# Nanobody design against an archaeal plasmid stabilization protein

The binder, a 125-residue nanobody, covered a surface made up of the target's N-terminal strand, part of a second strand and the neighbouring helices. Hydrophobic side chains lie there among many lysines and arginines. The target is an archaeal plasmid stabilization protein, or possibly one domain of it.

Target sequence: MRYNVLISKTARRTLENLQEKDKQRIISKLKELTNNPGKRRTKMNIKKLRDTDPTLYRLRVGDFRVIYAIIGDEVKVTEIMHRGKNYRGY

Starting nanobody: QVQLQESGGGLVQAGGSLRLSCAASGHTGDIGNAGWFRQAPGKEREFVGAIDFFLGDTSYADSVKDRFTISRDNAKNTVYLEMNNLKPEDTAVYYCAAVDWLLLNGTSPSAYDYWGQGTQVTVSS

Folding the sequences together gives this model.
């Protein structure tokens, strides 16, 4: 099953402020979420977050954390955070 | 809300070219993607191509690849579909679509929230 990957306005603004190398790295990894977005695998550091409604997932890309939900055939990326600078416990 | 209006459709001979325009108005600052779809009589609406508003990446259906080009004029809030080497099989109503999210691989009509009324393209043999 292929998923549509949607990036929120908030997450897009974070991407716009990154150096080009980090931006491209994150975008490349987000495109891989079109397949099996809830499944951890060697190249995709995915974790299902506890006690969230709706269920949230975290993808790690270097020093960045990508937060998303899987709803129907959509992967909705709501936030992209730098480790240690975006405090929300994720 | 966003309003989309297509223009530039018409009758053209096979092998010819047309350029479609999609002008956006209203609250356009949040649009992350635009795309083109088409629907021939008695067929389902099919993906033609799309452009993201972040990197400018484009994607196309295999049937139109290398013949169609999508471009964007941000200053005019307008997306274009340049169609070259047109074939009778390209005859359809062409729809412009847009969505506020940045959409990385959106080939499904369900991913788009805003739609134009469509413009007819007819390619004669």
């Amino acid at each position: 099953m292929r998923y549509n990957v949607l990036i929120s306005k908030t997450a897009r603004r974070t991407l716009e402020n990154l150096q080009e190398k980090d931006k491209q790295r994150i975008i490349s990894k987000l495109k891989e979420l079109t397949n099996n977005p809830g499944k951890r695998r060697t190249k995709m550091n995915i974790k299902k977050l506890r006690d969230t409604d709706p269920t949230l997932y975290r993808l790690r890309v270097g020093d960045f954390r990508v937060i998303y939900a899987i709803i129907g055939d959509e992967v909705k990326v709501t936030e992209i955070m730098h480790r240690g600078k975006n405090y929300r416990g994720y | 809300q966003v309003q989309l209006q297509e223009s530039g459709g018409g009758l053209v001979q096979a092998g010819g070219s047309l350029r479609l325009s999609c002008a956006a108005s209203g609250h356009t600052g949040d649009i992350g993607n635009a795309g083109w779809f088409r629907q021939a009589p008695g067929k389902e609406r099919e993906f033609v191509g799309a452009i993201d508003f972040f990197l400018g990446d484009t994607s196309y259906a295999d049937s139109v690849k290398d013949r169609f080009t999508i471009s964007r004029d941000n200053a005019k809030n307008t997306v274009y579909l340049e169609m070259n080497n047109l074939k009778p099989e390209d005859t359809a109503v062409y729809y412009c679509a847009a969505v506020d999210w940045l959409l990385l691989n959106g080939t499904s009509p369900s991913a788009y929230d805003y739609w134009g009324q469509g413009t007819q393209v007819t390619v004669s043999s």

Every structure and binding outcome described here was computed, not measured. Residues are numbered sequentially along each chain, without an antibody numbering scheme. Mutations were always in the binder, and each round was compared with the parent sequence, the best design up to that point.

## 1. Leu103Asn

The binder was changed by Leu103Asn in CDR3, with no net effect on predicted binding. Neither version had a reliable placement on the target, so contacts could not explain the tie. Leucine stayed.

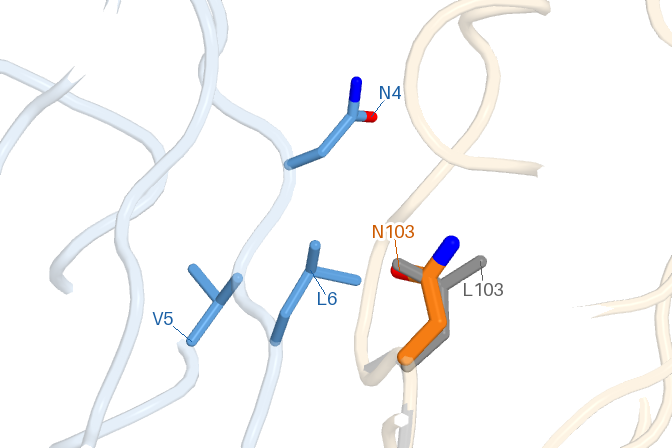
Leu103Asn near target Asn4, Val5 and Leu6, with the old side chain gray, the new one orange and target residues blue. Each close-up shows one of several predicted models, with close polar atoms joined by dashes; the text counts only contacts that most of the models share.

## 2. Leu104Phe

The Leu104Phe form was predicted to perform on a par with the parent sequence. Unlike the parent, it settled into a defined position, with its CDR3 ring against target Val5, Ile27, Leu30 and Lys31. That largely hydrophobic patch seemed to tolerate an aromatic group, but the mutation was not kept.

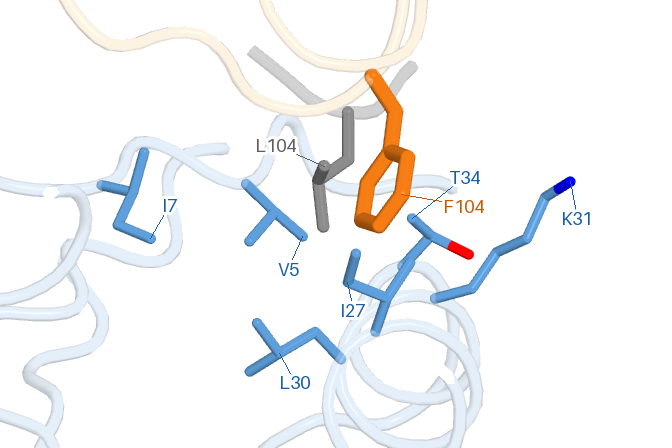
Leu104Phe with target Val5, Ile7, Ile27, Leu30, Lys31 and Thr34.

## 3. Gly29Arg

The Gly29Arg variant brought neither gain nor loss in modelled binding. Placement was uncertain with or without this CDR1 charge, leaving no contacts to interpret. Glycine stayed.

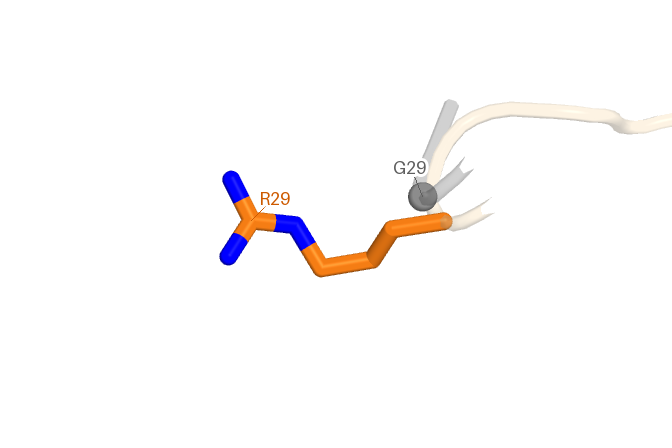
Gly29Arg, with no target residue close enough to draw.

## 4. Leu104Lys

In this binder, Leu104Lys reduced predicted binding and was dropped. Neither model was dependable, but a positive charge probably suited the hydrophobic patch beside target Lys31 less well than leucine or phenylalanine did.

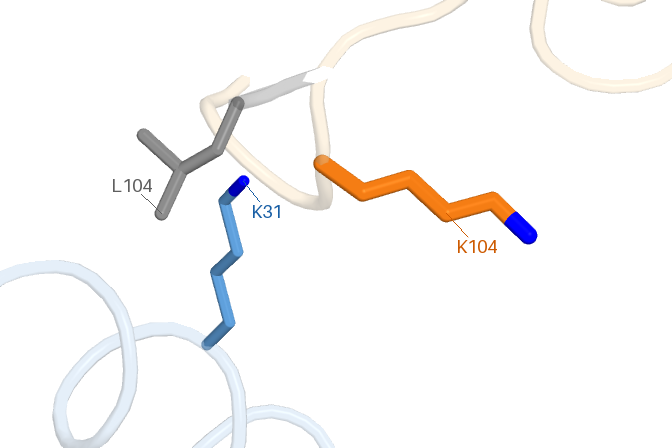
Leu104Lys near target Lys31, with the old binder laid onto the new pose.

## 5. Ala111Val

The next change was Ala111Val in CDR3, and a large improvement in predicted binding followed. The previously unsettled binder took up a defined position, with Val111 against target Asn4, Leu6 and Glu74. A side chain somewhat larger than alanine may have helped anchor the loop on these strands. This became the parent sequence.

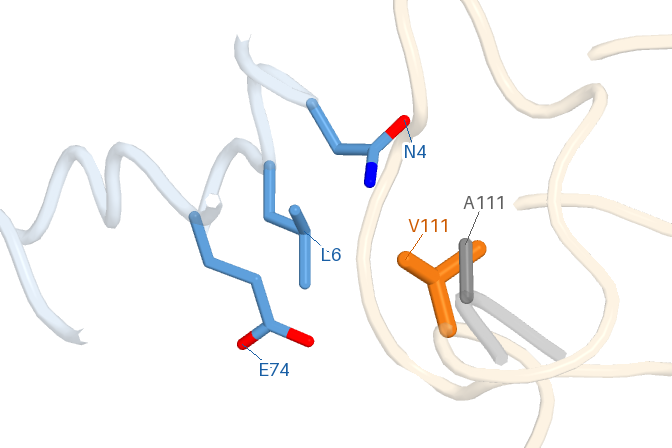
Ala111Val with target Asn4, Leu6 and Glu74.

## 6. Phe54Ile

The Phe54Ile form was computed to perform far worse than the parent. In CDR2, Phe54 had rested on target Arg12, Leu15, Glu16 and Lys23, whereas the variant could not be placed reliably. Isoleucine branches at its β-carbon, next to the backbone, and may have fitted this helical site poorly. Phenylalanine stayed.

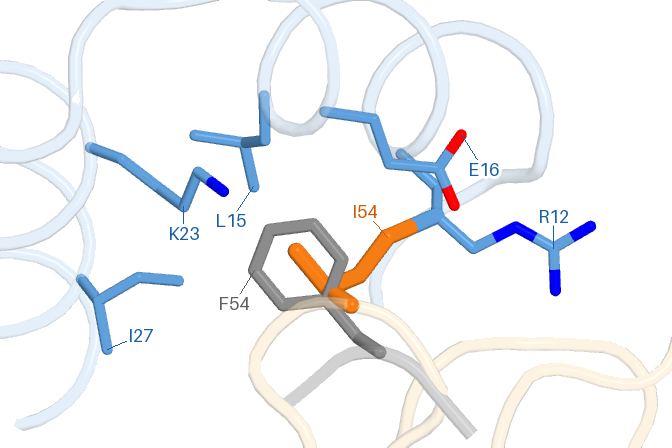
Phe54Ile with target Arg12, Leu15, Glu16, Lys23 and Ile27.

## 7. Leu103Phe

The Leu103Phe variant was dropped, with much weaker predicted binding. Leu103 had touched target Leu6, and with phenylalanine the binder lost its defined position. The ring was possibly too bulky for this spot.

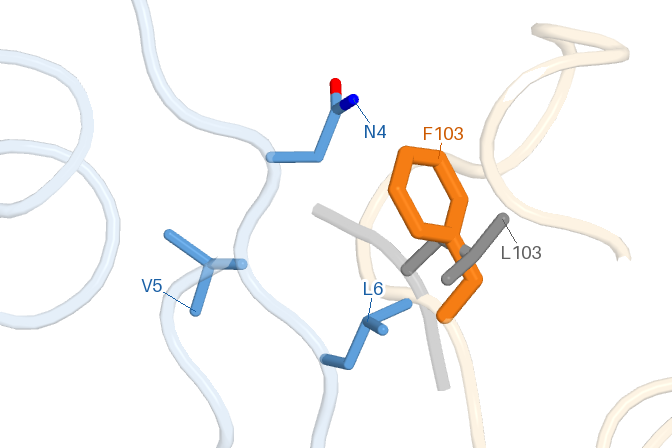
Leu103Phe with target Asn4, Val5 and Leu6.

## 8. Val99Thr + Leu102Val

Together, Val99Thr + Leu102Val in CDR3 greatly boosted predicted binding and gave the new parent sequence. Position 99 had no lasting target contact in either form. Val102, like leucine, formed a backbone-to-backbone hydrogen bond with target Ile7 and touched Ile7 and Arg12, while binder Leu55 gained contact with target Ile27. Valine favors extended backbones and may have steadied the strand pairing, but neither mutation was tested alone.

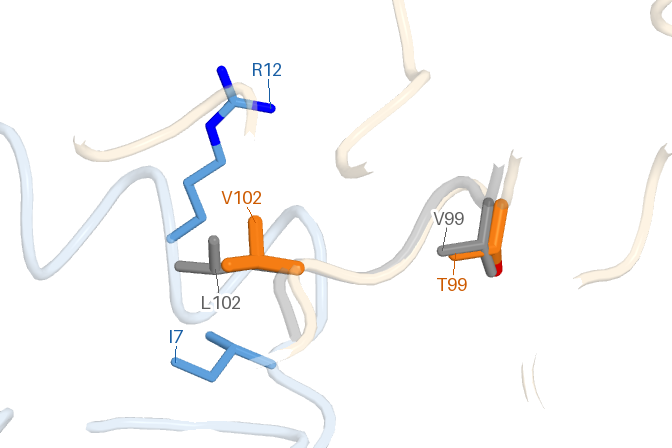
Val99Thr + Leu102Val with target Ile7 and Arg12.

## 9. Leu55Ile + Val102Ile

The binder was changed by Leu55Ile + Val102Ile, and predicted binding was severely impaired. Position 55 in CDR2 still touched target Ile27, and position 102 kept its hydrogen bond and its contacts with target Ile7 and Arg12. The contacts therefore did not explain the loss or single out either mutation. Both were discarded.

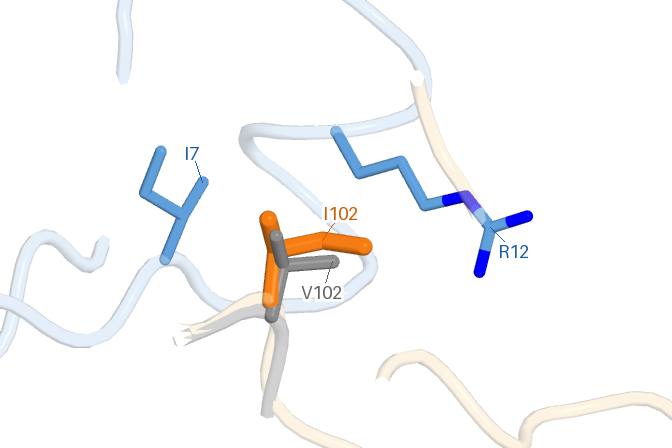
Val102Ile with target Ile7 and Arg12.

## 10. Leu103Phe + Val111Leu

The Leu103Phe + Val111Leu form performed far worse than the parent in the predictions and was set aside. Phe103 still met target Leu6, and Leu111 reached target Asn4 as well as Glu74, but binder Val102 lost its side-chain contact with target Ile7. Leu103Phe had already been costly alone, so the effect of Leu111 remained unclear.

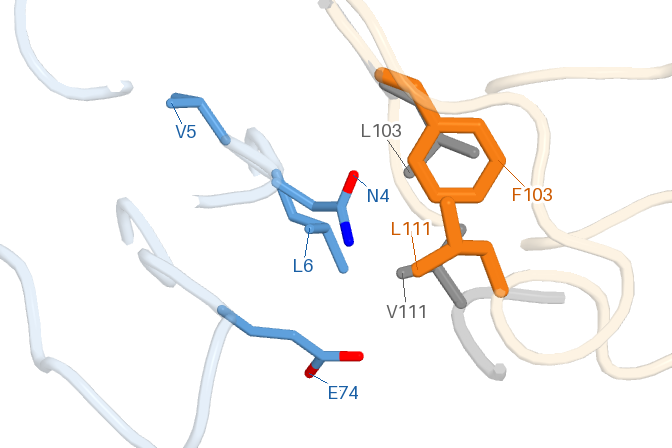
Leu103Phe + Val111Leu with target Asn4, Val5, Leu6 and Glu74.

## 11. Val111Asn

The Val111Asn variant showed no real gain or loss in expected binding. Valine's contact with target Glu74 gave way to hydrogen bonds with Asn4 and Glu74, and binder Asn105 also came against target Asn4. This partly polar site apparently accepted either chemistry at a similar size. Valine stayed.

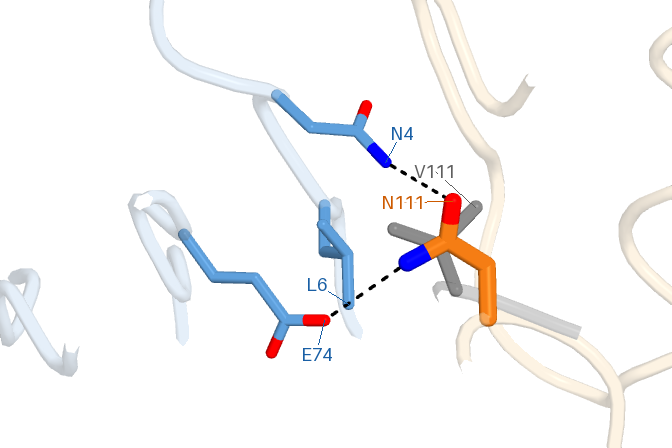
Val111Asn with target Asn4, Leu6 and Glu74.

## 12. Phe54Thr + Ser110Thr

Phe54Thr + Ser110Thr sharply reduced modelled binding, and neither was kept. Thr54 touched target Arg12 and hydrogen-bonded to Glu16, but lost the ring's contacts with Leu15, Lys23 and Ile27. The backbone hydrogen bond from binder Phe53 to target Arg12 also disappeared. Position 110 in CDR3 only grazed target Glu74 in both forms, making the small, β-branched Thr54 the likelier cause, though it was not isolated.

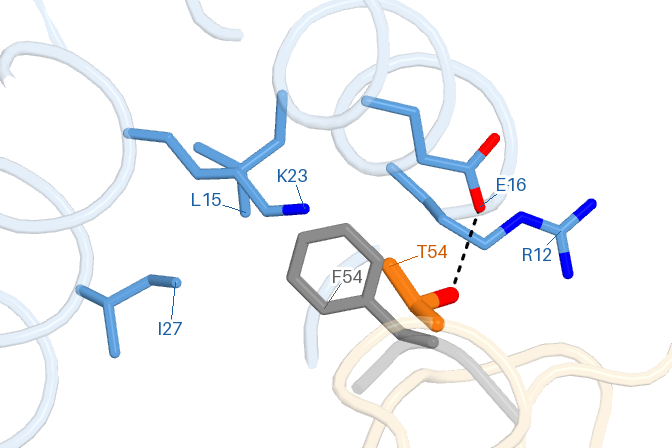
Phe54Thr with target Arg12, Leu15, Glu16, Lys23 and Ile27.

## 13. Phe54Leu

The binder was changed by Phe54Leu, which enhanced predicted binding and was carried forward. Leu54 kept target Leu15 and Glu16 but gave up Arg12, Lys23 and Ile27, and binder Leu55 also left Ile27. The shrinking contact surface did not explain the gain. Leucine, which like phenylalanine has no β-branch, may simply have sat more comfortably.

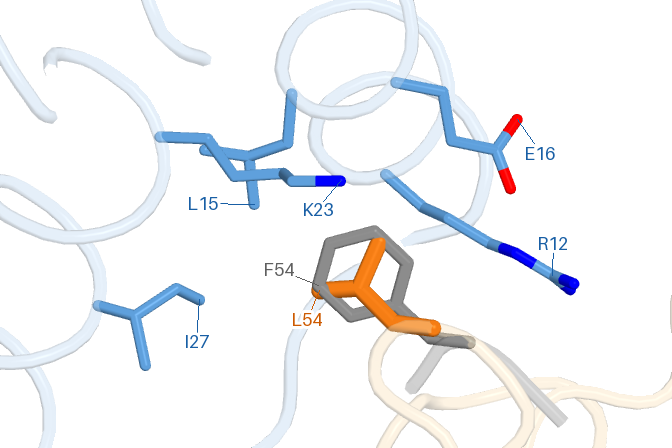
Phe54Leu with target Arg12, Leu15, Glu16, Lys23 and Ile27.

## 14. Trp101Leu

The Trp101Leu form was predicted to perform far worse than the parent. In CDR3, Trp101 had spanned target Leu6, Ile7, Ser8 and Lys76, while leucine reached only Leu6. Elsewhere, binder Leu55 regained target Ile27, binder Asp57 formed a salt bridge with target Lys31, and framework Arg72 moved away from the like charge of target Arg12. These shifts apparently could not replace the broad indole ring, so tryptophan stayed.

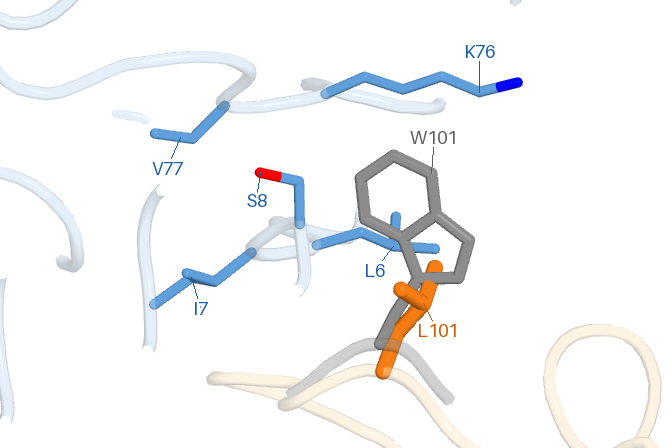
Trp101Leu with target Leu6, Ile7, Ser8, Lys76 and Val77.

## 15. Leu54Ile

The Leu54Ile variant was dropped, as its computed binding was much poorer. Ile54 kept target Leu15 but traded Glu16 for Lys23 and Ile27. Binder Leu55, Asp57 and Arg72 shifted as in round 14. Since leucine and isoleucine are isomers, the result again pointed to side-chain shape.

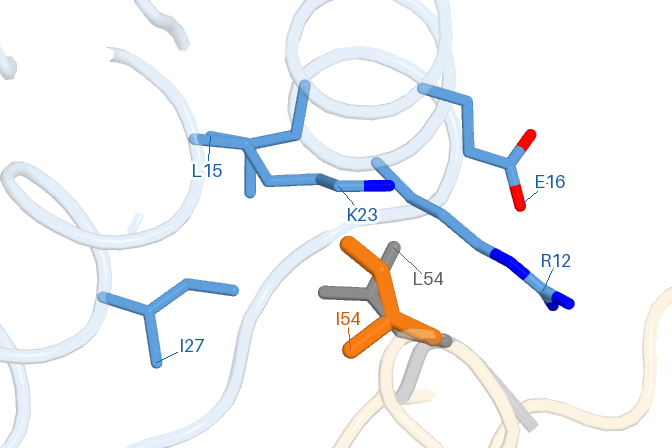
Leu54Ile with target Arg12, Leu15, Glu16, Lys23 and Ile27.

## 16. Asn105Val

In this binder, Asn105Val left predicted binding about the same. Asn105 in CDR3 had hydrogen-bonded to the backbone of target Tyr3 and Val5. Valine paired backbone to backbone with Val5 and touched Val5, Lys31 and Thr34. Binder Leu55 and Leu104 gained target Ile27 and Val111 gained Leu6, while Val102 lost side-chain contact with Ile7. The changes seemed to cancel, and asparagine stayed.

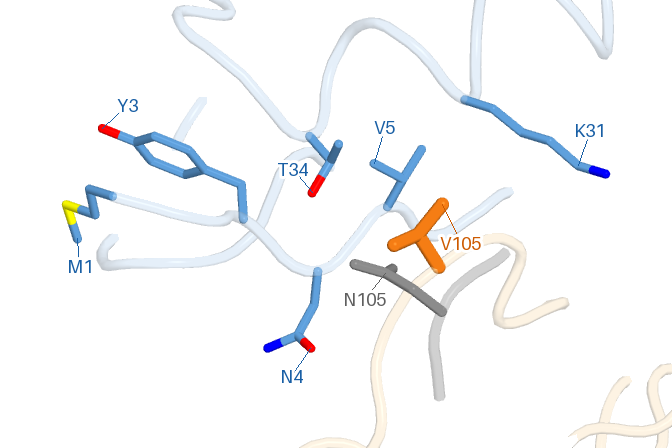
Asn105Val with target Met1, Tyr3, Asn4, Val5, Lys31 and Thr34.

## 17. Leu103Arg

The next change was Leu103Arg, and a large drop in predicted binding followed. Arginine still touched target Leu6, and binder Leu55, Asn105 and Val111 gained interactions with target Ile27, Thr34 and Leu6, respectively. The contacts did not account for the drop, although bulk, as with phenylalanine, or positive charge may have contributed. Leucine stayed.

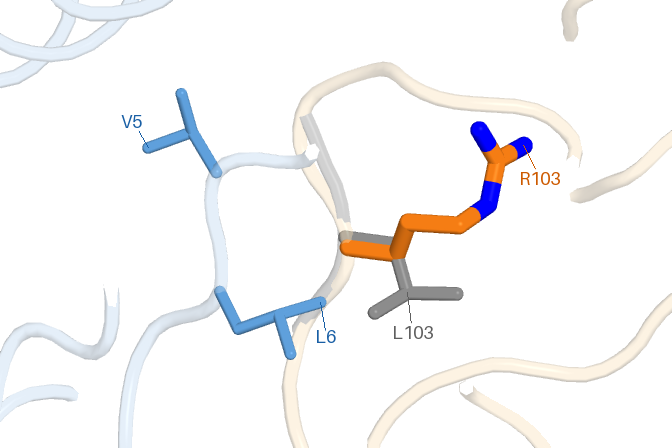
Leu103Arg with target Val5 and Leu6.

## 18. Leu55Pro

The Leu55Pro form was modelled as binding far worse than the parent and was discarded. Leu55 had only brushed target Lys23, Gln24 and Ile27, and proline made no lasting contact. Binder Ile31 and Phe53 both lost their backbone hydrogen bonds to target Arg12, and binder Arg72 moved away from it. Proline's rigid backbone probably distorted CDR2 and disturbed the loops around that arginine.

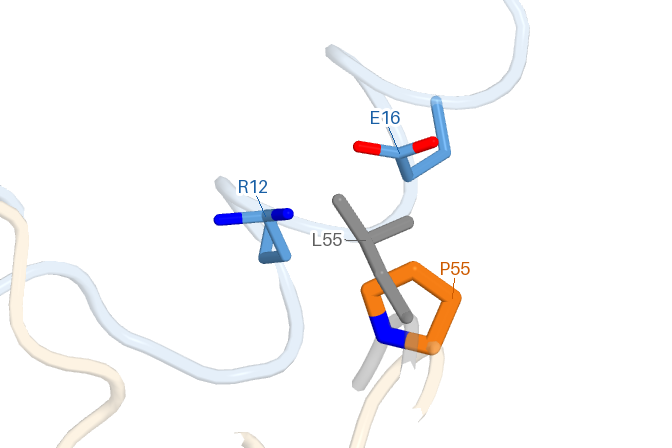
Leu55Pro with target Arg12 and Glu16, the old binder laid onto the new pose.

## The final design

The best design came from round 13 and carried Phe54Leu + Val99Thr + Leu102Val + Ala111Val. It was predicted to bind far better than the starting nanobody, with a confidently modelled interface.

Final sequence: QVQLQESGGGLVQAGGSLRLSCAASGHTGDIGNAGWFRQAPGKEREFVGAIDFLLGDTSYADSVKDRFTISRDNAKNTVYLEMNNLKPEDTAVYYCAATDWVLLNGTSPSVYDYWGQGTQVTVSS

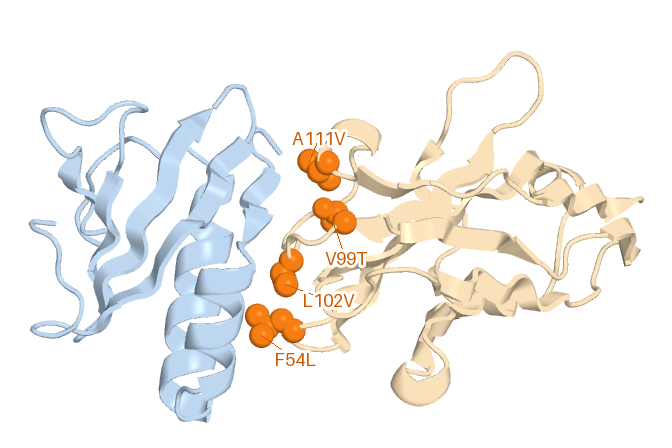
The final complex, with the target pale blue, the binder pale orange and side chains that differ from the start as orange spheres.

## What this target wants from a binder

The predictions favored a CDR3 lying along the target's first strand, with binder Val102 and Leu104 paired to the backbones of target Ile7 and Val5. Binder position 101 preferred tryptophan's broad ring, 103 did well with leucine against target Leu6, and 104 suited a hydrophobic side chain facing target Val5, Ile7 and Leu30. Valine and asparagine served about equally at 105 and 111. Val102 was favored together with Thr99.

On the helical side, the models preferred leucine at binder position 54, against target Leu15 and Glu16. The backbones of binder Ile31 and Phe53 held target Arg12, and binder Asp30 formed salt bridges with target Lys9 and Arg13, although it was never varied.

The predictions argued against β-branching at 54, proline at 55, leucine at 101, phenylalanine or arginine at 103, lysine at 104, and isoleucine at 55 and 102 together. Extra contacts alone were a poor guide to predicted binding.